A protein surface crowded with aromatic side chains and dotted with arginines poses a double problem: a binder has to shield the greasy rings from water while accommodating the charges beside them. The site considered here, formed by helices and loops of a redoxin domain-containing protein from an unclassified Thalassotalea, was of that kind.

The target sequence was: MHTGQHVPKVSLPTVNGTQFSNDVLEGKKYLLSFFPFASCPLGHLYLEKLTKLKEEMGSRVHVVAVFESELDHLRKQSRKHMQVFPIVADEFRVYYHLFGVKKSWRGFFTAFFRRFKSVVSGIAHGYFPVELSRRMLSMPLAVLIDEKGDIITMYHGKDEGDHMPVEQVRRFFDA

The starting design, a helical minibinder of 75 residues, was: MREEFREVLIKHGFDDPDEIEEIVEALEEIADSGLDVSEQLERLERLKESIDPKSRNYEFYKALDGIIEILEKYQ

This is the structural model for those sequences.
């Protein structure tokens, strides 16, 4: 998928036992946020920041948080989050491949060493990394979708902690 | 330093030469940046205390010990 294209149908199971479809977001701006692995401490800290943004701005913010994980595992790893937007599992990487999420050992080790304080902070909040698989190598990707359903921005993370800055997400929803 | 990184990775179960070289390249960049890794070494022991020593995750943290020791050597 590329900027300027119309977003495809996205349908994935939620951690609440329902099925999410992006049809429910038709006519609205939204962030489709692809996270690394389900137990990633940096990902969960970012999820907390997005949750805070949703609480601050209310109905103007629409986020879908996508994880490369089995649903039951994601449900366990996401229990501590307030569930103010869909948290969905893409177990087979259907949408990770479709949107072009990359895997990188360089991105993994760069995040571990250069963002170590945030890694420790995430672990201190109870986000223990428990995966040891190639799923842990997926980089963040943020997709901004306008009211027409067109992709206007794709933010490809360069390391596993390189999520779209929350201030950029805020500006998108304020526009 | 590259050969030392390769040896640690192989010892702890990395077996794909292309992956090993990607990791070695990244670690060499980290070493060249002058990053102080003493904090990582100190905290890694606490992380290992909370992990089941029979798990695959524990072996990965042992690989990180070896990597950090090499990084310290070249500071």
């Amino acid at each position: 998928m590329h900027t300027g294209q119309h977003v495809p149908k996205v349908s994935l199971p939620t951690v609440n036992g329902t099925q999410f479809s992006n049809d429910v977001l038709e006519g609205k701006k939204y962030l489709l946020s692809f996270f690394p692995f389900a137990s990633c401490p940096l990902g969960h800290l970012y999820l907390e920041k997005l949750t805070k943004l949703k609480e601050e701005m209310g109905s103007r913010v629409h986020v879908v948080a996508v994880f490369e994980s089995e649903l039951d595992h994601l449900r366990k790893q996401s229990r501590k989050h307030m569930q103010v937007f869909p948290i969905v599992a893409d177990e087979f990487r259907v949408y990770y491949h479709l949107f072009g999420v990359k895997k990188s050992w360089r991105g993994f080790f760069t995040a571990f060493f250069r963002r170590f304080k945030s890694v420790v902070s995430g672990i201190a909040h109870g986000y223990f990394p428990v995966e040891l698989s190639r799923r842990m190598l997926s980089m963040p990707l943020a997709v901004l979708i306008d009211e027409k359903g067109d992709i206007i921005t794709m933010y490809h993370g360069k390391d596993e902690g390189d999520h779209m800055p929350v201030e950029q997400v805020r500006r998108f929803f304020d526009a | 330093m590259r050969e030392e990184f390769r040896e640690v990775l192989i010892k702890h179960g990395f077996d794909d030469p292309d992956e090993i070289e990607e990791i070695v390249e990244a670690l060499e960049e980290i070493a060249d940046s002058g990053l102080d890794v003493s904090e990582q070494l100190e905290r890694l022991e606490r992380l290992k205390e909370s992990i089941d020593p029979k798990s695959r995750n524990y072996e990965f943290y042992k690989a990180l010990d070896g990597i950090i020791e090499i990084l310290e050597k070249y500071q």

All structures and binding outcomes here were predicted, not measured. In the starting model, the binder's second helix lay against target Trp105, Arg106, Phe109 and Phe113, its third reached Phe116, Val120 and Ile123, and its fourth added hydrophobic packing. Each variant was made from the best design so far, the working design, and judged against it.

The first mutation was Q40I, in the third helix, where binder Gln40 hydrogen-bonded to the backbone of target Phe113 and leaned on Phe116. The variant's predicted affinity was higher, and it became the working design. Ile40 gave up the hydrogen bond but touched target Phe112, Phe113 and Phe116, a cluster of rings that probably suited a hydrocarbon better than an amide.

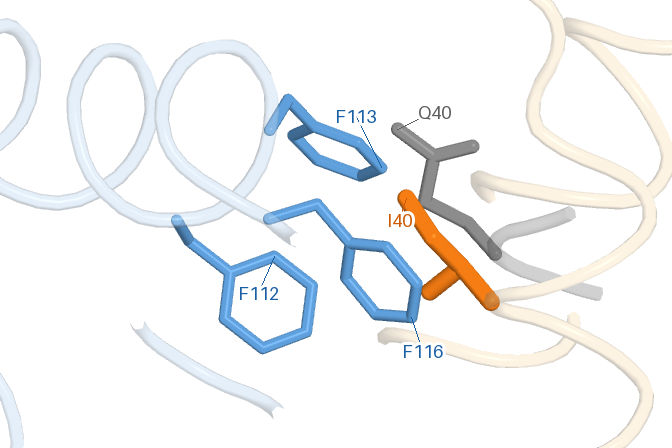
Q40I is shown with target Phe112, Phe113 and Phe116, with the old side chain gray, the new one orange and target residues blue. The close-ups each come from a single predicted structure, whose polar contacts are dashed; the description keeps to bonds found in a majority of the models.

Next the binder was changed by I30V, shortening a second-helix residue that rested on target Phe113. Modelled binding was impaired. Val30 still reached that ring, while binder Asn57 lost its packing against target Leu132; the local contacts offered no clear explanation.

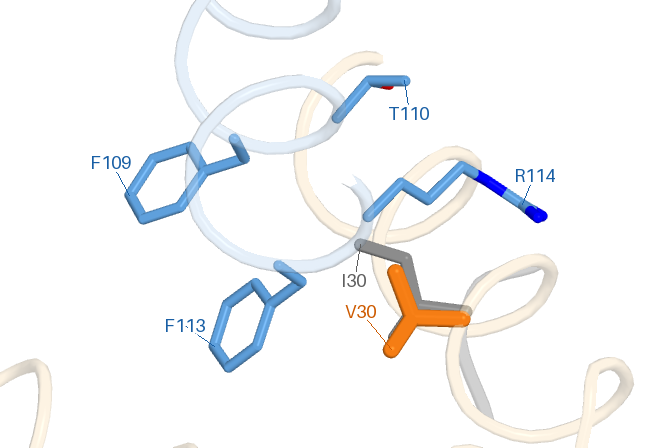
I30V is shown with target Phe109, Thr110, Phe113 and Arg114.

D52P replaced a binder loop aspartate that had no steady contact with the target. Its effect on predicted binding was a large reduction, and the variant could not be placed reliably on the target. Proline restricts the backbone and lacks an amide hydrogen, so it may have denied the loop a useful conformation.

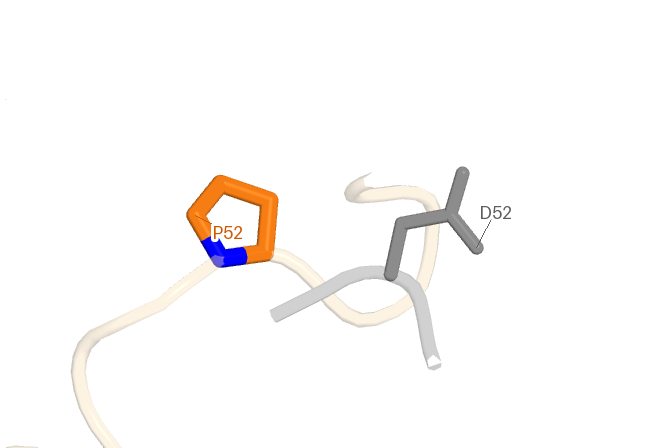
D52P is shown on the earlier design's pose, with no target residue close enough to draw.

E19Y altered the second helix, where binder Glu19 packed against and hydrogen-bonded to target Trp105 and formed a salt bridge with Arg134. This binder was predicted to be far weaker than the working design. No convincing binding mode emerged, plausibly because a neutral ring could not replace the charge pair.

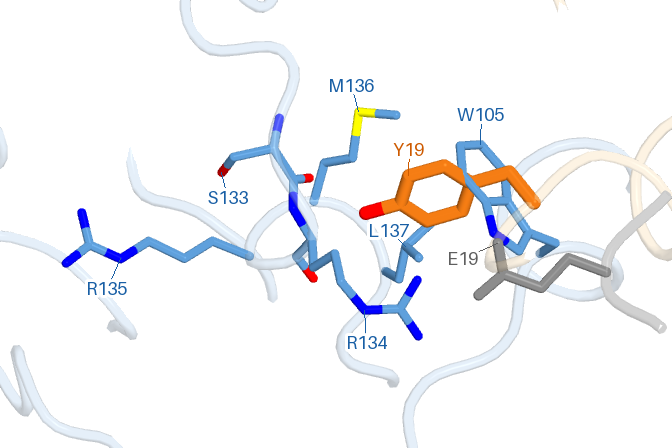
E19Y is shown on the earlier design's pose, near target Trp105, Arg134 and Met136.

Variant R46F changed a third-helix arginine that had no consistent partner on the target. Computed affinity was far higher, and the working design became Q40I/R46F. Phe46 lay against target Phe116, Val120 and Ile123, and covering that nonpolar patch was the likely source of the gain. The binder also shifted: its Ala26 and Leu27 gained contact with target Phe109 and its Arg43 with Phe112, while its Glu22 let go of target Ser104 and Arg106.

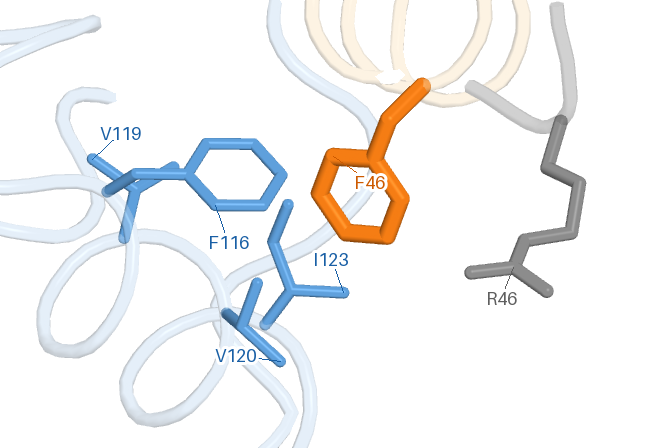
R46F is shown with target Phe116, Val119, Val120 and Ile123, the old binder overlaid on the new pose.

R43K swapped one positive side chain for another in the same helix. Binder Arg43 lay against target Phe112, Phe113 and Phe116 and hydrogen-bonded to the Phe113 backbone. What followed was a loss of predicted binding. Lys43 kept those contacts, but binder Ser50 and Asp52 lost their backbone hydrogen bonds to target Val130, and Asp52 left target Pro129. Arginine's broad guanidinium group may have seated the binder in a way that supported this distant pairing.

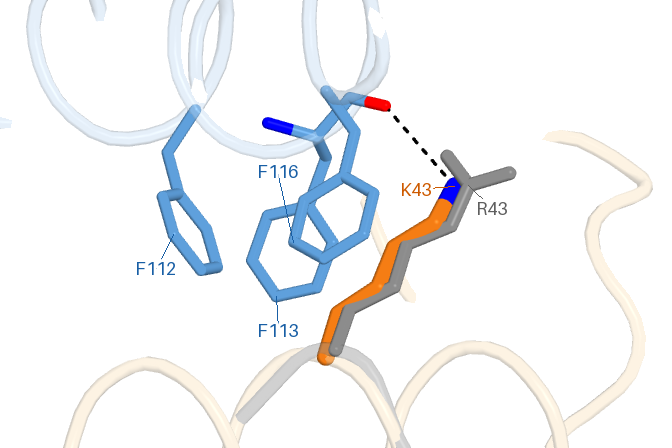
R43K is shown with target Phe112, Phe113 and Phe116.

E19W put an indole in place of the binder glutamate that engaged target Trp105 and Arg134. The computed effect on binding was a steep reduction. The model found no dependable arrangement for the complex, suggesting that, as with tyrosine, aromatic surface was no substitute for the carboxylate.

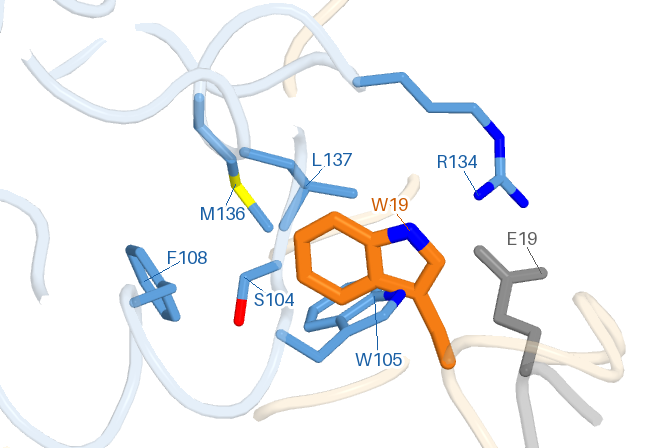
E19W is shown on the earlier design's pose, near target Trp105, Phe108 and Arg134.

L41A trimmed a third-helix leucine that made no lasting target contact. The resulting binder was weaker in the prediction. Ala41 had no steady partner either, yet binder Phe46 lost target Val120 and binder Ser50 lost its bond to target Val130, although binder Leu35 picked up target Phe113. The leucine may have supported the interface through the binder's own packing.

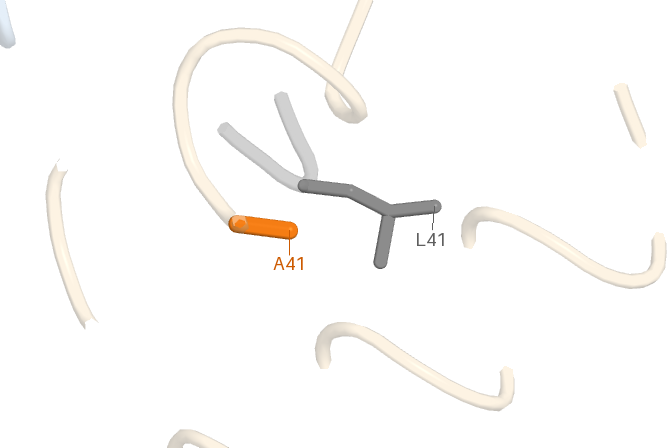
L41A is shown with the old binder overlaid on the new pose and no target residue close enough to draw.

Variant R56G removed a side chain from a binder loop, again one without a regular target partner. Its expected affinity was lower. Gly56 made no steady contact, and although binder Glu22 regained target Ser104 and Arg106, binder Arg43, Ser50 and Asp52 lost contacts with target Phe112, Val130 and Pro129, respectively. Glycine perhaps left the loop too flexible.

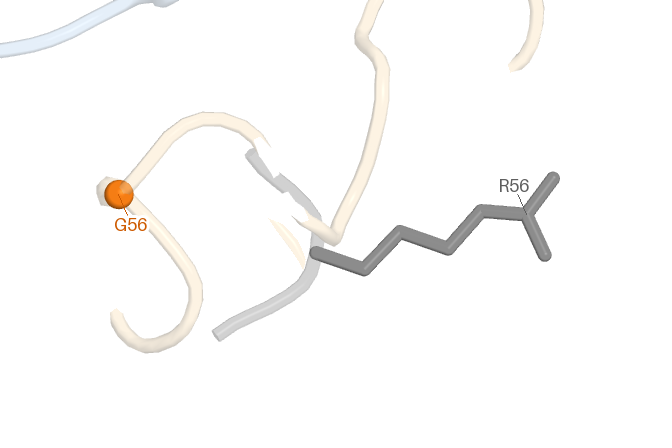
R56G is shown with the old binder overlaid on the new pose and no target residue in range.

The binder was then changed by I30V again, now in the Q40I/R46F background, where Ile30 still touched target Phe113. There was essentially no net effect on modelled binding. Valine kept the contact and the others held, so the cost of losing a methyl group apparently depended on the surrounding design. Isoleucine was retained.

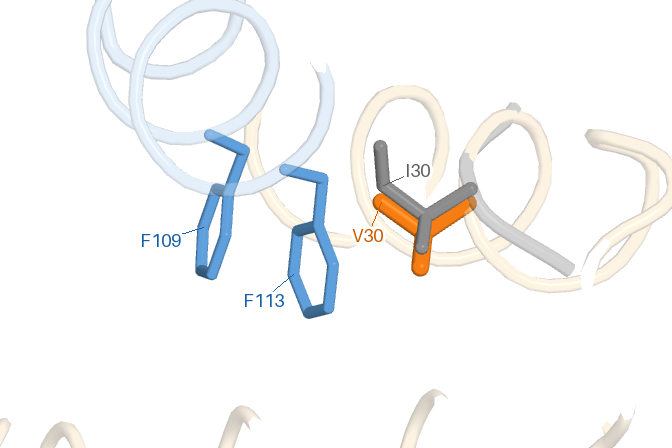
I30V is shown with target Phe109 and Phe113.

D52F changed the binder loop aspartate, which by now touched target Pro129 and Glu131, close to the latter's like charge, and paired backbone to backbone with Val130. The effect was a reduction in predicted binding. Phe52 merely packed against target Val130, the backbone bonds from binder positions 50 and 52 were gone, and binder Arg43 lost target Phe112. Taken with the proline variant, this suggested that loop geometry mattered more than relieving the charge repulsion.

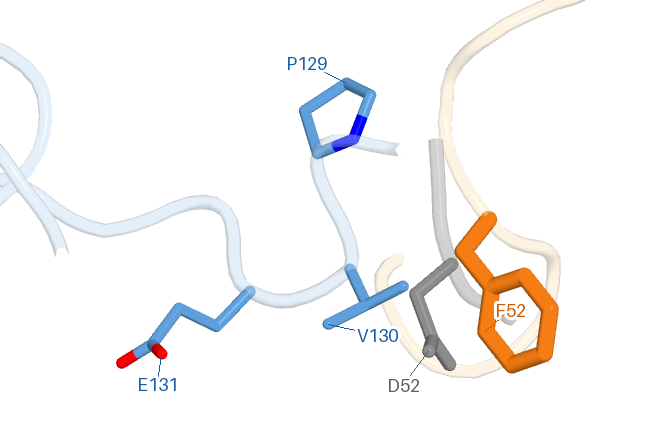
D52F is shown with target Pro129, Val130 and Glu131.

E19R reversed the charge of binder Glu19, the partner of target Trp105 and Arg134. This binder was computed to be much weaker than the working design, with no well-defined placement. Arginine would be expected to repel target Arg134, but the feature common to all three replacements was loss of the carboxylate.

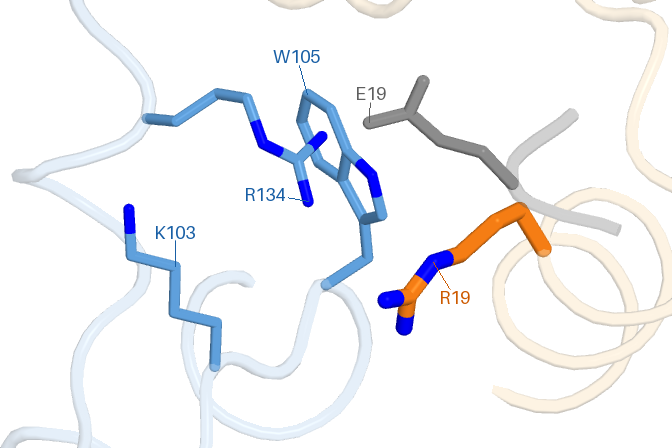
E19R is shown with target Lys103, Trp105 and Arg134.

Variant F46L put an aliphatic side chain where binder Phe46 covered target Phe116, Val120 and Ile123. Predicted affinity was far lower. Leu46 made no steady target contact, and binder Ser50 lost its bond to target Val130. Hydrophobicity alone seemed insufficient without the reach and flat face of the phenyl ring.

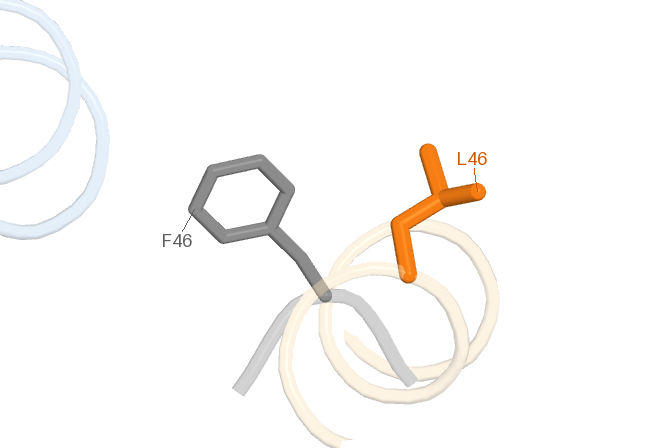
F46L is shown with the old binder overlaid on the new pose and no target residue near enough to draw.

F46H offered the same target patch an imidazole in place of that phenyl ring. A severe impairment of modelled binding followed. His46 did not hold the patch, and the binder shifted, its Ala26 leaving target Phe109 and its Arg43 losing Phe112 and the bond to Phe113. Although aromatic, histidine was probably too small and polar.

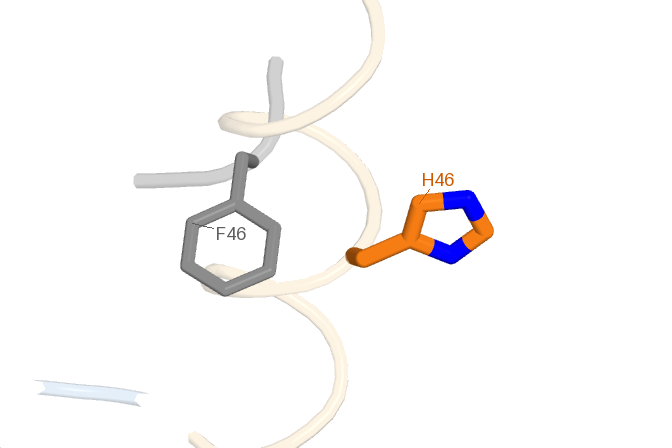
F46H is shown with the old binder overlaid on the new pose and no target residue in range.

E22R reversed a charge in the second helix, where binder Glu22 rested on target Trp105 and hydrogen-bonded to its backbone. The predicted effect on binding was a large reduction, and no trustworthy complex was obtained. An arginine side chain cannot accept a hydrogen bond from a backbone amide, and it may also have been repelled by target Arg106.

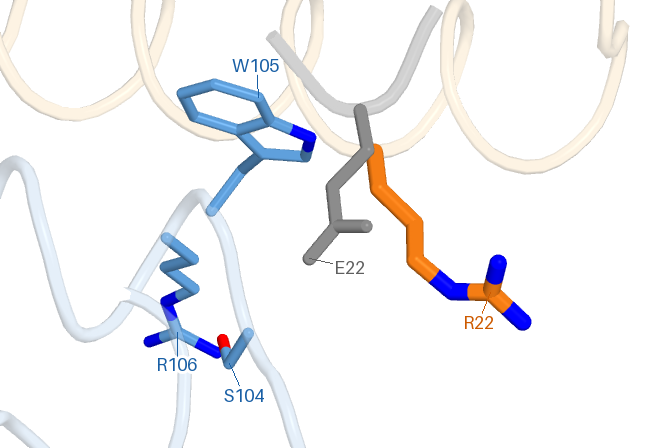
E22R is shown with target Ser104, Trp105 and Arg106.

The best design overall was Q40I/R46F, which had a confidently modelled interface and was predicted to bind far better than the start. Its sequence was: MREEFREVLIKHGFDDPDEIEEIVEALEEIADSGLDVSEILERLEFLKESIDPKSRNYEFYKALDGIIEILEKYQ

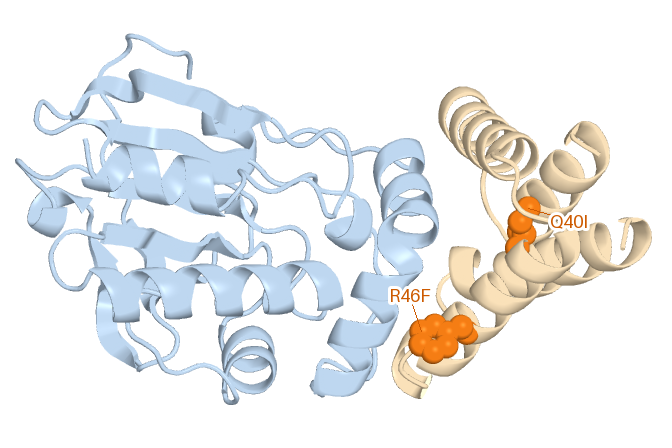
The final complex is shown with the target pale blue, the binder pale orange and the side chains that differ from the start as orange spheres.

The predictions favored a binder with a nonpolar face and an acidic edge. That meant phenylalanine at binder position 46 over target Phe116, Val120 and Ile123, isoleucine at 40 against Phe113, and arginine rather than lysine at 43. Isoleucine was the safer choice at binder position 30. Binder Ile23 and Phe60 also lay against target Trp105 and Phe109, though neither was varied. At the edge, the models preferred glutamate at binder positions 19 and 22, facing target Arg134 and the Trp105 backbone, respectively. They disfavored aromatic or positive residues at 19, arginine at 22, and leucine or histidine at 46. They also favored preserving the binder segment that paired with the backbone of target Val130, avoiding proline or phenylalanine at 52, and keeping binder Leu41 and Arg56 even though neither steadily touched the target.